# Fitting a nanobody to a helical face of an ABM domain

The target, a bacterial ABM domain-containing protein, presents a helical surface where small hydrocarbon side chains lie among glutamates and arginines. A binder has to cover the greasy patches without stranding the neighboring charges away from water. Nothing here has been made or tested: all structures and binding effects are computed.

Target sequence: MAATYLNNVRVRCKEGCEDKFIAETKQWVNPEGMLDAYWAKTGERSYCFVGLWESEEKLVAARPVMIEHLNRVREFFEELSPDLGVTDPVSGSVVTHKA

Starting nanobody: QVQLQESGGGSVQAGGSLRLSCVASGSISSFNFMDWYRQAPGKQRELVAGIFSDGRTVYGDFVKGRFTISRDNAKNTVYLQMDSLKPEDTAVYYCAAIRKLKGGKYEYYWGHGTQVTVSS

Folding the sequences together gives this model.
Amino acid sequence: MAATYLNNVRVRCKEGCEDKFIAETKQWVNPEGMLDAYWAKTGERSYCFVGLWESEEKLVAARPVMIEHLNRVREFFEELSPDLGVTDPVSGSVVTHKA
Amino acid sequence: QVQLQESGGGSVQAGGSLRLSCVASGSISSFNFMDWYRQAPGKQRELVAGIFSDGRTVYGDFVKGRFTISRDNAKNTVYLQMDSLKPEDTAVYYCAAIRKLKGGKYEYYWGHGTQVTVSS
């Protein structure tokens, strides 16, 4: 099943917290409608999450679980800016897909 | 603190209509997203409809154009208009809302629920 919606979250780990954060990501279980989930290291202590979803409706339905998980790991993150807090999220409809 | 109260549930024949209301004990303009969930006995809670602060909406696949979510900020109320009801729509319907707090923490608030029963 091809994704029709995705979400992305950028974070920066506190010094010394990367191993704990990565261990937490390995415990994740995809909620209904999440097709794939990736964490990639994008720089010094910097990480990017990409979630691929069947639809926006599935992402919205999973939001309580997603927020619960974020609240558990937010202690490992440092502030990105006063306006953002510890996460920089974006989401949107898939406009092109190449397999 | 924030309280959500649903009303408008009840019993109706298949093909009928109901309008649910959810009144918040604070300004609903402070919520990033408000939605309706439902839960039938023995089933997991599922999203019915959601409305963003900018007015954009999303619906569960089972809705198929039969339900409409809307909001009235002046009345601190979110509505769910349910038309062409089916027995499969029988469930407890919950209003929910999410607010982003300082430091990027999110809080999810849930109402008490209102029963909707659709007879054949």

Numbering runs sequentially along each chain, with no antibody scheme. Replacements are always in the binder, and each mutant is built from and compared with the working design, the best one so far.

## CDR3 along the target helix

I98Q puts an amide in place of an isoleucine that rests on target R63 and I67. It is worth a look because it is predicted to impair binding. The mutant has no reliable pose, so its contacts are unknown, but glutamine is plausibly too polar to cover I67.

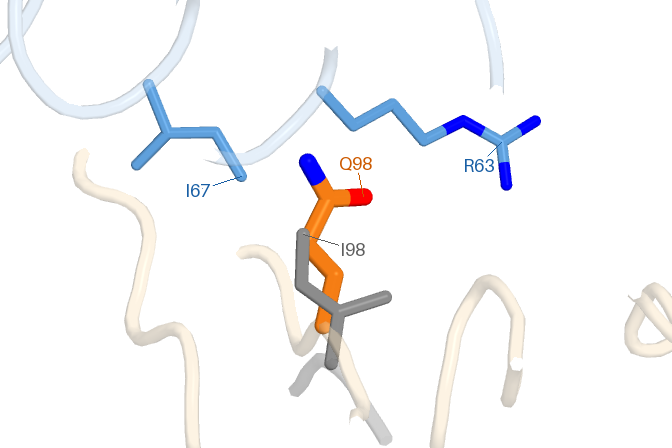
I98Q near target R63 and I67, with the old side chain gray, the new one orange and target residues blue. In every panel, a dashed line is a polar contact in that particular model; the discussion ignores those that don't recur across predictions.

E107T removes a charge that has no steady contact with the target. With it in place, the binder is predicted to roughly match the working design. Threonine finds no partner either, which probably explains the indifference, and E107 stays.

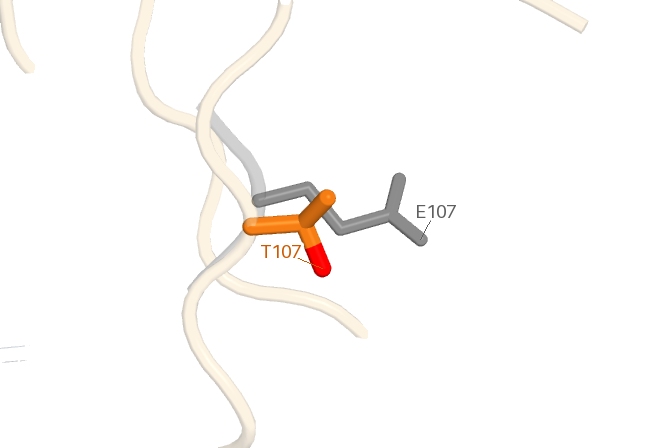
E107T, with no target residue close enough to be drawn.

G103Q adds a side chain to a glycine whose backbone hydrogen-bonds to target R74. Provided it is present, the binder's hold is expected to loosen. No dependable pose emerges; a neutral side chain may disturb the loop while offering little in return.

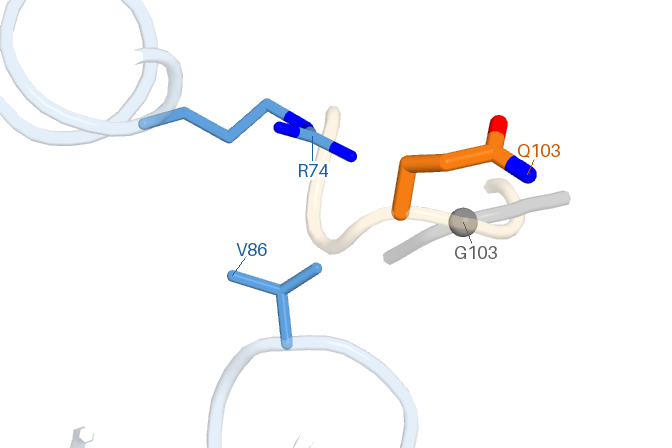
G103Q near target R74 and V86.

G103A adds only a methyl group to that same partner of R74. Note that it is expected to weaken the complex. The pose is again uncertain, and since alanine is so small, glutamine's length is unlikely to be the whole explanation.

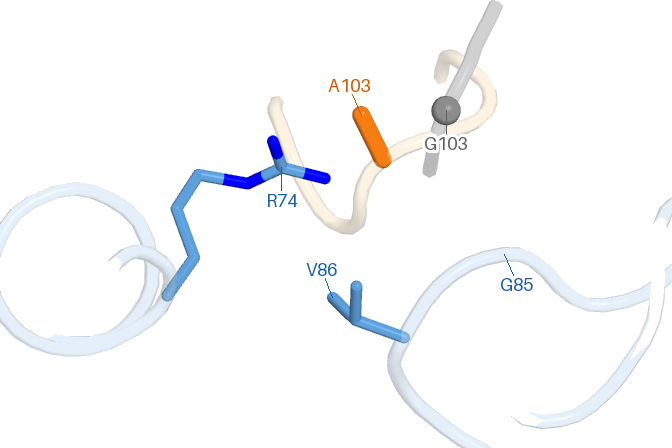
G103A laid onto the earlier design's pose, near target R74, G85 and V86.

## CDR1, CDR2 and the CDR3 loop

F52L+Y108W changes a phenylalanine that grazes target E56, V60 and R63, and a tyrosine lying on R63 and P64. As a result, predicted affinity is lost. With no trustworthy pose, neither the smaller residue at 52 nor the larger at 108 can be singled out.

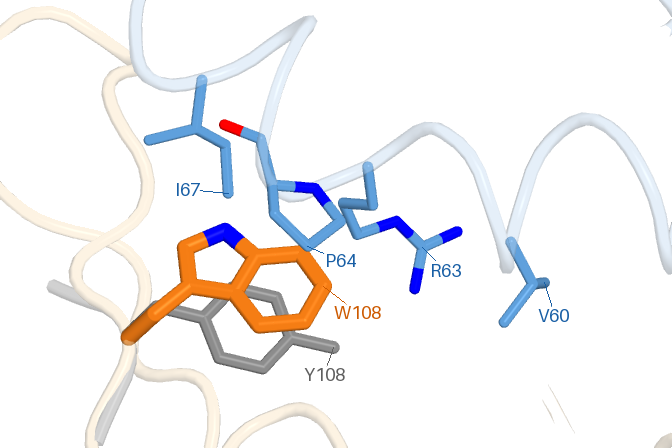
Y108W laid onto the earlier design's pose, near target V60, R63, P64 and I67.

F33H+G104P alters a ring packed on target V60 and a glycine that brushes R74, L84 and G85. This mutant's computed affinity probably sinks below that of the working design. Its placement is unresolved; histidine's polarity, proline's rigidity or both could be responsible.

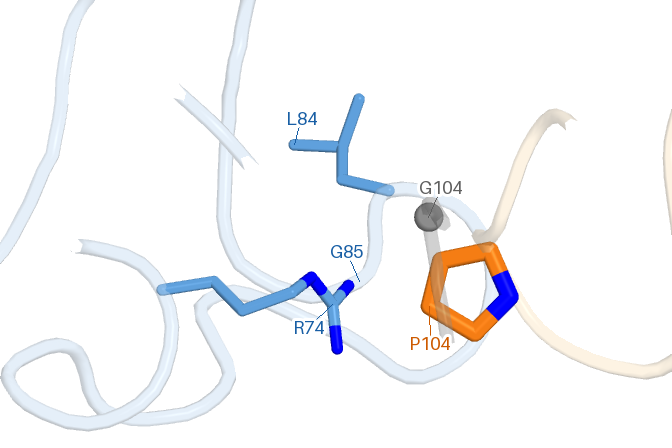
G104P laid onto the earlier design's pose, near target R74, L84 and G85.

V58H replaces a valine nestled against target E56 and V60. It merits attention because it is predicted to impair binding. No clear pose results, but a larger, polar ring may fit poorly where a compact hydrocarbon sits.

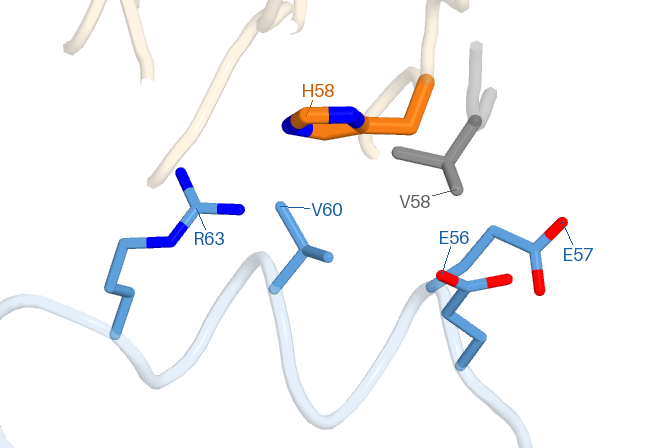
V58H near target E56, E57, V60 and R63.

F33P+V58T+Y59L+I98Q changes the packing residues F33 (on target V60), V58 (on E56 and V60) and I98 (on R63 and I67), plus Y59, which skims E57. With these in place, the binder is predicted to underperform the working design. It lacks a reliable pose, and because I98Q is unfavorable alone, little can be learned about the others.

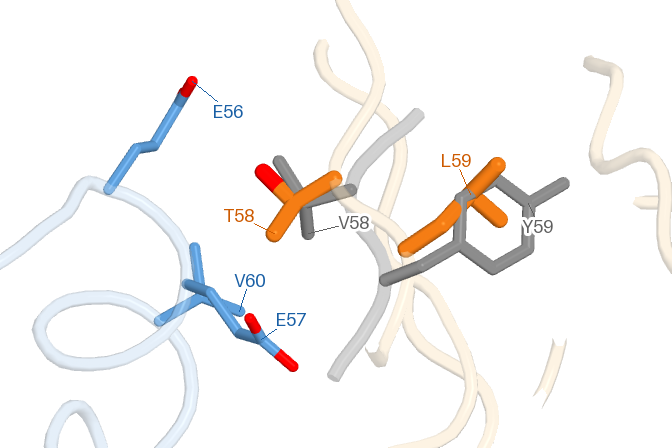
V58T+Y59L near target E56, E57 and V60.

G104L adds bulk where glycine only just reaches target R74, L84 and G85. With leucine present, the modelled hold loosens, and the pose is uncertain. Both mutants that give up this glycine fare worse, so the loop may need its flexibility or small size.

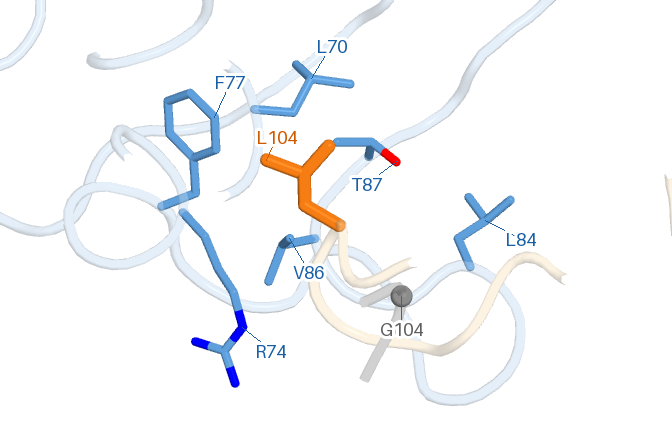
G104L near target L70, R74, F77, L84, V86 and T87.

## The helical face from E56 to R74

F52Y+K105W+Y106R+Y108F spans the site. Beforehand, F52 grazes target E56, V60 and R63, K105 lies on N71 and R74, Y106 on I67 and L70, and Y108 on R63 and P64. The set is expected to strengthen the complex, and it becomes the working design.

Y52 now hydrogen-bonds to target E56 and R63, plausibly because a hydroxyl can both donate and accept. W105 covers N71 and R74, R106 keeps I67 but not L70, F108 sits on P64 and I67, and V58 extends its packing to E57. No single replacement can take the credit.

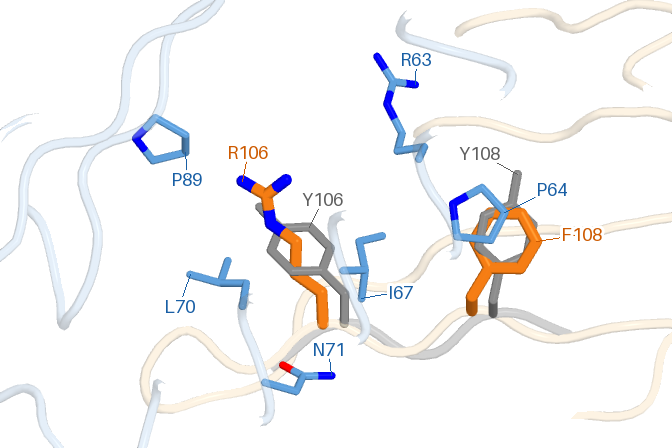
Y106R+Y108F near target R63, P64, I67, L70, N71 and P89.

W105N shrinks the ring that covers target N71 and R74. Predicted affinity is neither clearly gained nor lost, so W105 stays. Asparagine packs on R74 and hydrogen-bonds to it, perhaps making up for the lost surface.

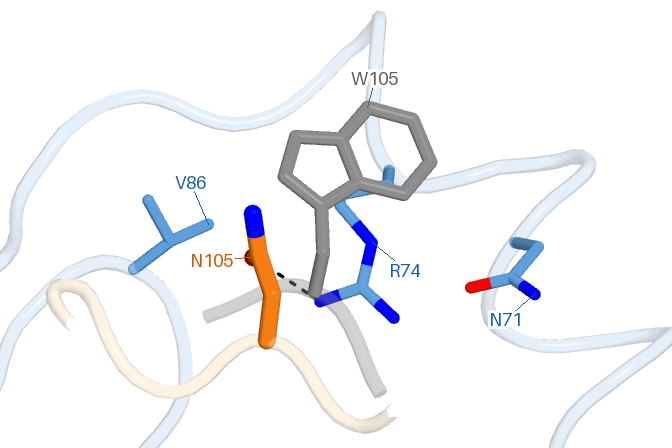
W105N near target N71, R74 and V86.

R56N+W105K removes the binder's salt bridge to target E56 and the ring on N71 and R74. This mutant's computed affinity probably falls below the working design's. There is no firm pose to interpret, and either the missing charge pair or the return of lysine near R74 could be the cause.

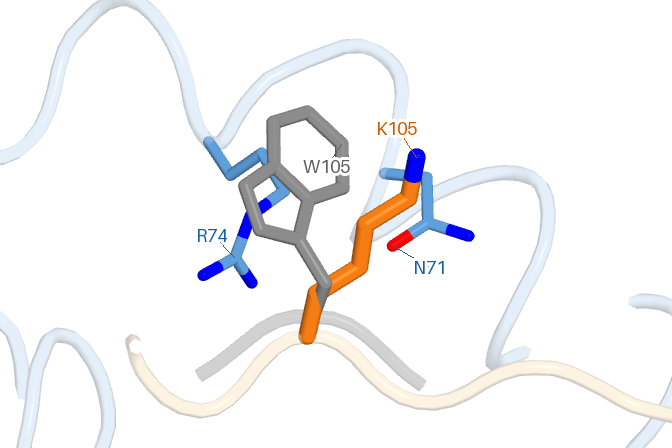
W105K near target N71 and R74.

Y52F+W105K restores starting residues, removing the hydroxyl bonded to target E56 and R63 and the ring on N71 and R74. The pair is instructive because it is predicted to impair binding severely. No reliable pose remains. The size of the drop hints that the hydroxyl matters, though the lysine's share is unknown.

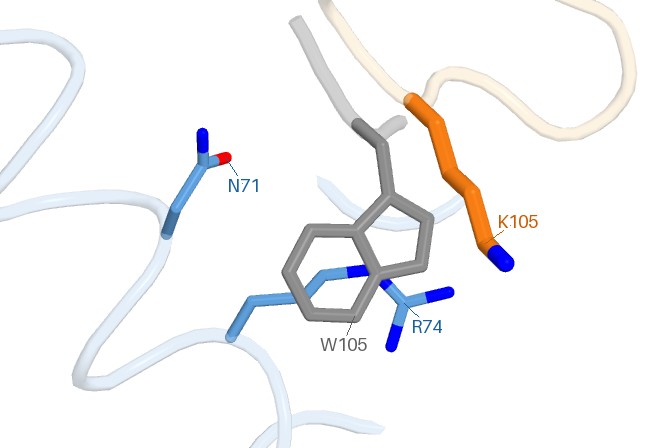
W105K laid onto the earlier design's pose, near target N71 and R74.

## CDR3 between the helix and the target loop

G103D adds an acid to a glycine that now only brushes target R74 and V86. With it in place, the binder is predicted to outperform the working design, and the replacement is kept. D103 forms a salt bridge with R74 and a backbone-to-backbone hydrogen bond with V86, while W105 gains packing on L70, F77 and V86. Charge pairing may offer what glutamine and alanine could not, although those were tried in a different loop sequence.

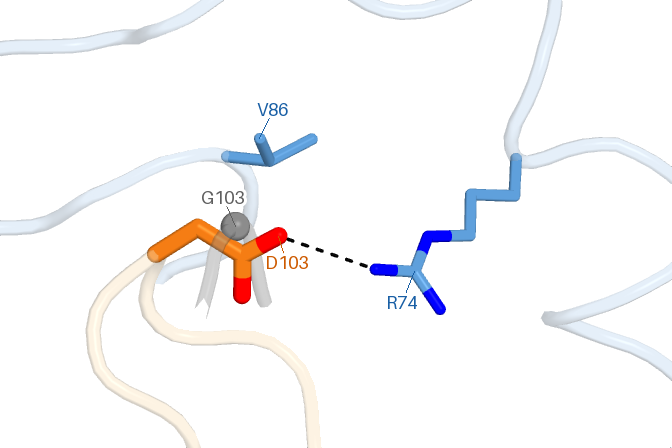
G103D near target R74 and V86.

R106W replaces an arginine that by now barely reaches target I67 and P89. Provided tryptophan is present, the hold is expected to tighten, and this becomes the working design. W106 packs on I67 and L70, and its backbone hydrogen-bonds to N71. A broad ring probably suits this greasy patch better than a charge.

Elsewhere, binder D35 pairs with target R63, and K100 packs on P89 and bonds to the T87 backbone. Meanwhile Y52 loses its bond to R63, I98 its packing there, and D103 its bond to V86.

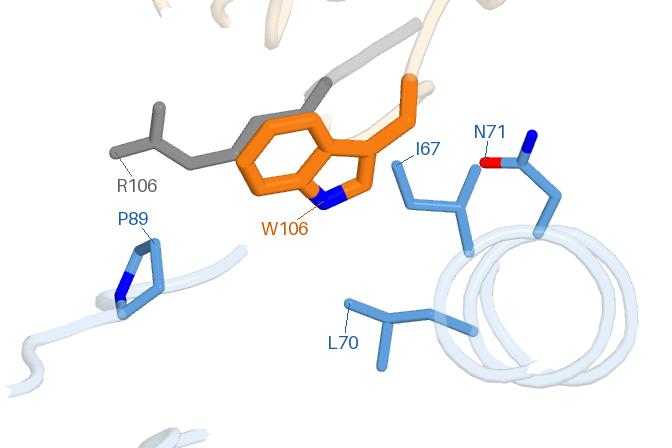
R106W near target I67, L70, N71 and P89.

## Around V60 and R63

V58K+Y59I changes the valine packed on target E56, E57 and V60, and the tyrosine skimming E57. Note that the pair is expected to weaken the complex greatly. K58 forms salt bridges with E56 and E57 but leaves V60, while I59 remains marginal. Exposed charge pairs may be poor compensation for hydrophobic packing, though the replacement at 59 could also contribute.

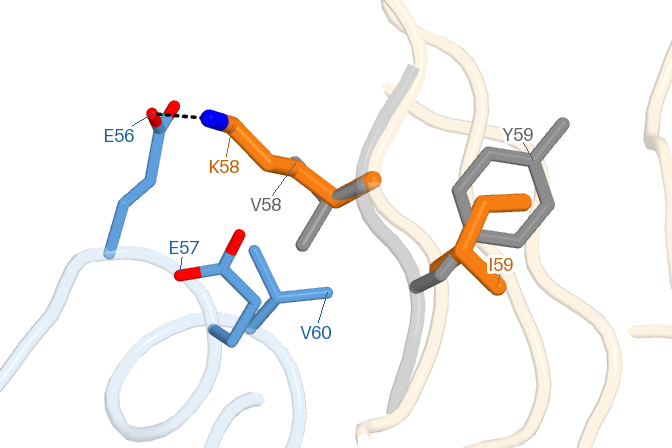
V58K+Y59I near target E56, E57 and V60.

D35Q+D54G removes the acid paired with target R63 and another with no steady partner. As a result, predicted affinity is gained, and both replacements carry forward. Q35 hydrogen-bonds to R63 and the V60 backbone, and packs on V60. Binder Y37 adds packing and a hydrogen bond at the A61 backbone, L47 reaches E57, and G54 makes no steady contact. An amide can donate to backbone oxygen where a carboxylate cannot, which may help, but D54G could also act indirectly.

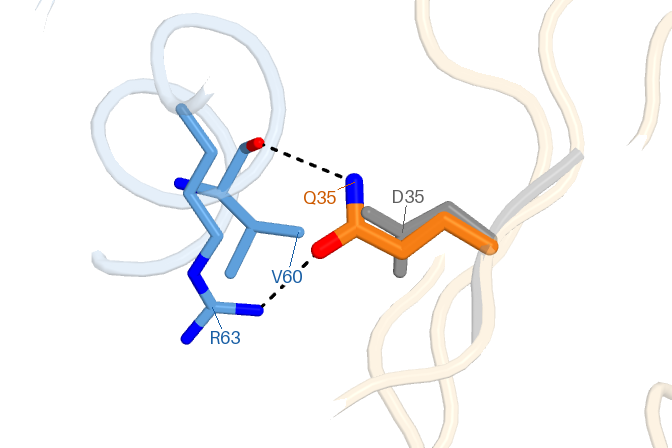
D35Q near target V60 and R63.

## Around L70 and P89

W106H shrinks the residue that covers target I67 and L70 and bonds through its backbone to N71. This mutant's computed affinity probably sinks far below the working design's. Histidine retains only I67; binder Q35 also loses its contacts with V60, and F33 shifts from R63 to V60. The smaller, more polar ring seems unable to span the patch.

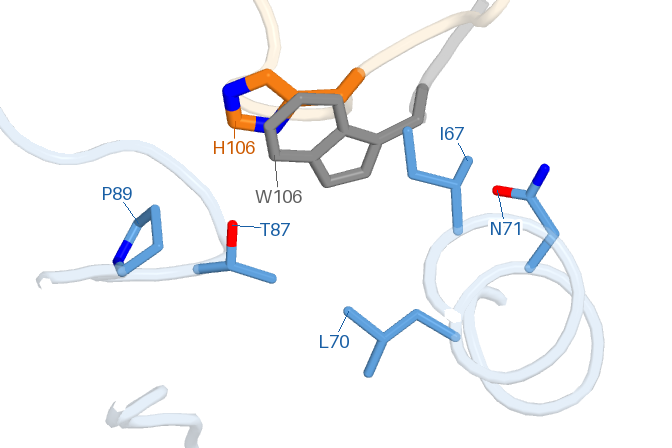
W106H near target I67, L70, N71, T87 and P89.

K100M replaces a lysine that packs on target T87 and P89 and hydrogen-bonds to the T87 backbone. It is worth a look because it leaves predicted binding about the same, so K100 stays. Methionine keeps only P89, and binder Y52 loses its packing on E56. The contacts do not explain why these losses cost so little.

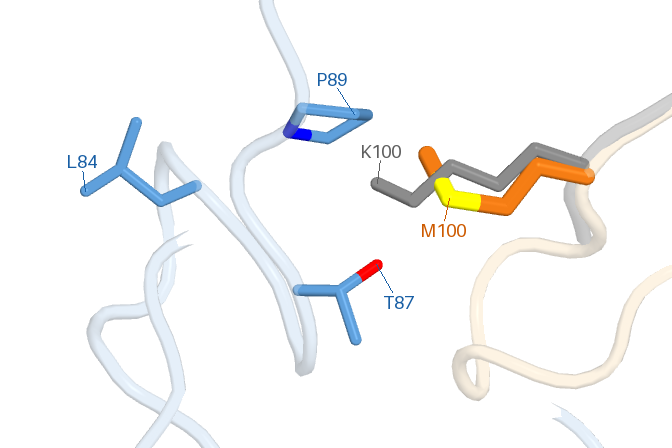
K100M near target L84, T87 and P89.

## The whole interface

The best design carries D35Q+F52Y+D54G+G103D+K105W+Y106W+Y108F. It is predicted to bind far better than the starting nanobody, with a confidently modelled interface.

Final nanobody: QVQLQESGGGSVQAGGSLRLSCVASGSISSFNFMQWYRQAPGKQRELVAGIYSGGRTVYGDFVKGRFTISRDNAKNTVYLQMDSLKPEDTAVYYCAAIRKLKDGWWEFYWGHGTQVTVSS

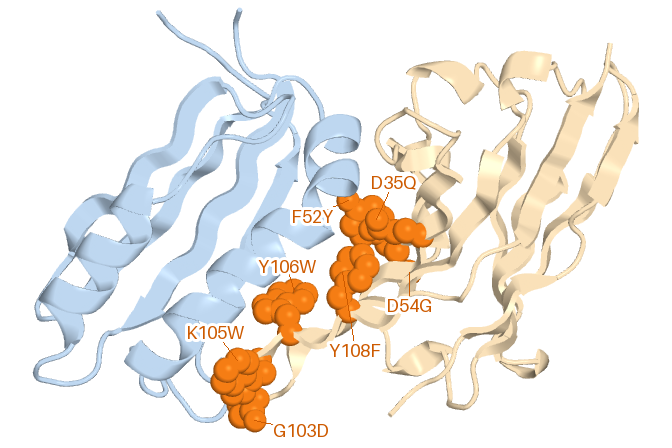
The final complex, with the target pale blue, the binder pale orange and side chains that differ from the start as orange spheres.

The predictions favor hydrophobic cover along the target's helical face. Binder position 106 does best with a large aromatic spanning I67 and L70. I98 and F108 also cover I67, F108 and W110 meet P64, and V58, L47 and Y37 settle around V60 and A61.

For the target's charges, the models favor well-placed polar partners: Y52 between E56 and R63, Q35 between R63 and the V60 backbone, and R56 against E56, though none is tested alone. Aspartate is preferred at 103, where the final model shows a backbone hydrogen bond to R74 rather than the earlier salt bridge. Positions 100, 105 and 107 tolerate methionine, asparagine and threonine, respectively.

The predictions argue against histidine or arginine at 106, glutamine at 98, alanine or glutamine at 103, bulky polar residues at 58, and giving up G104. Extra salt bridges alone are a poor guide here, especially when they come at the expense of hydrophobic packing.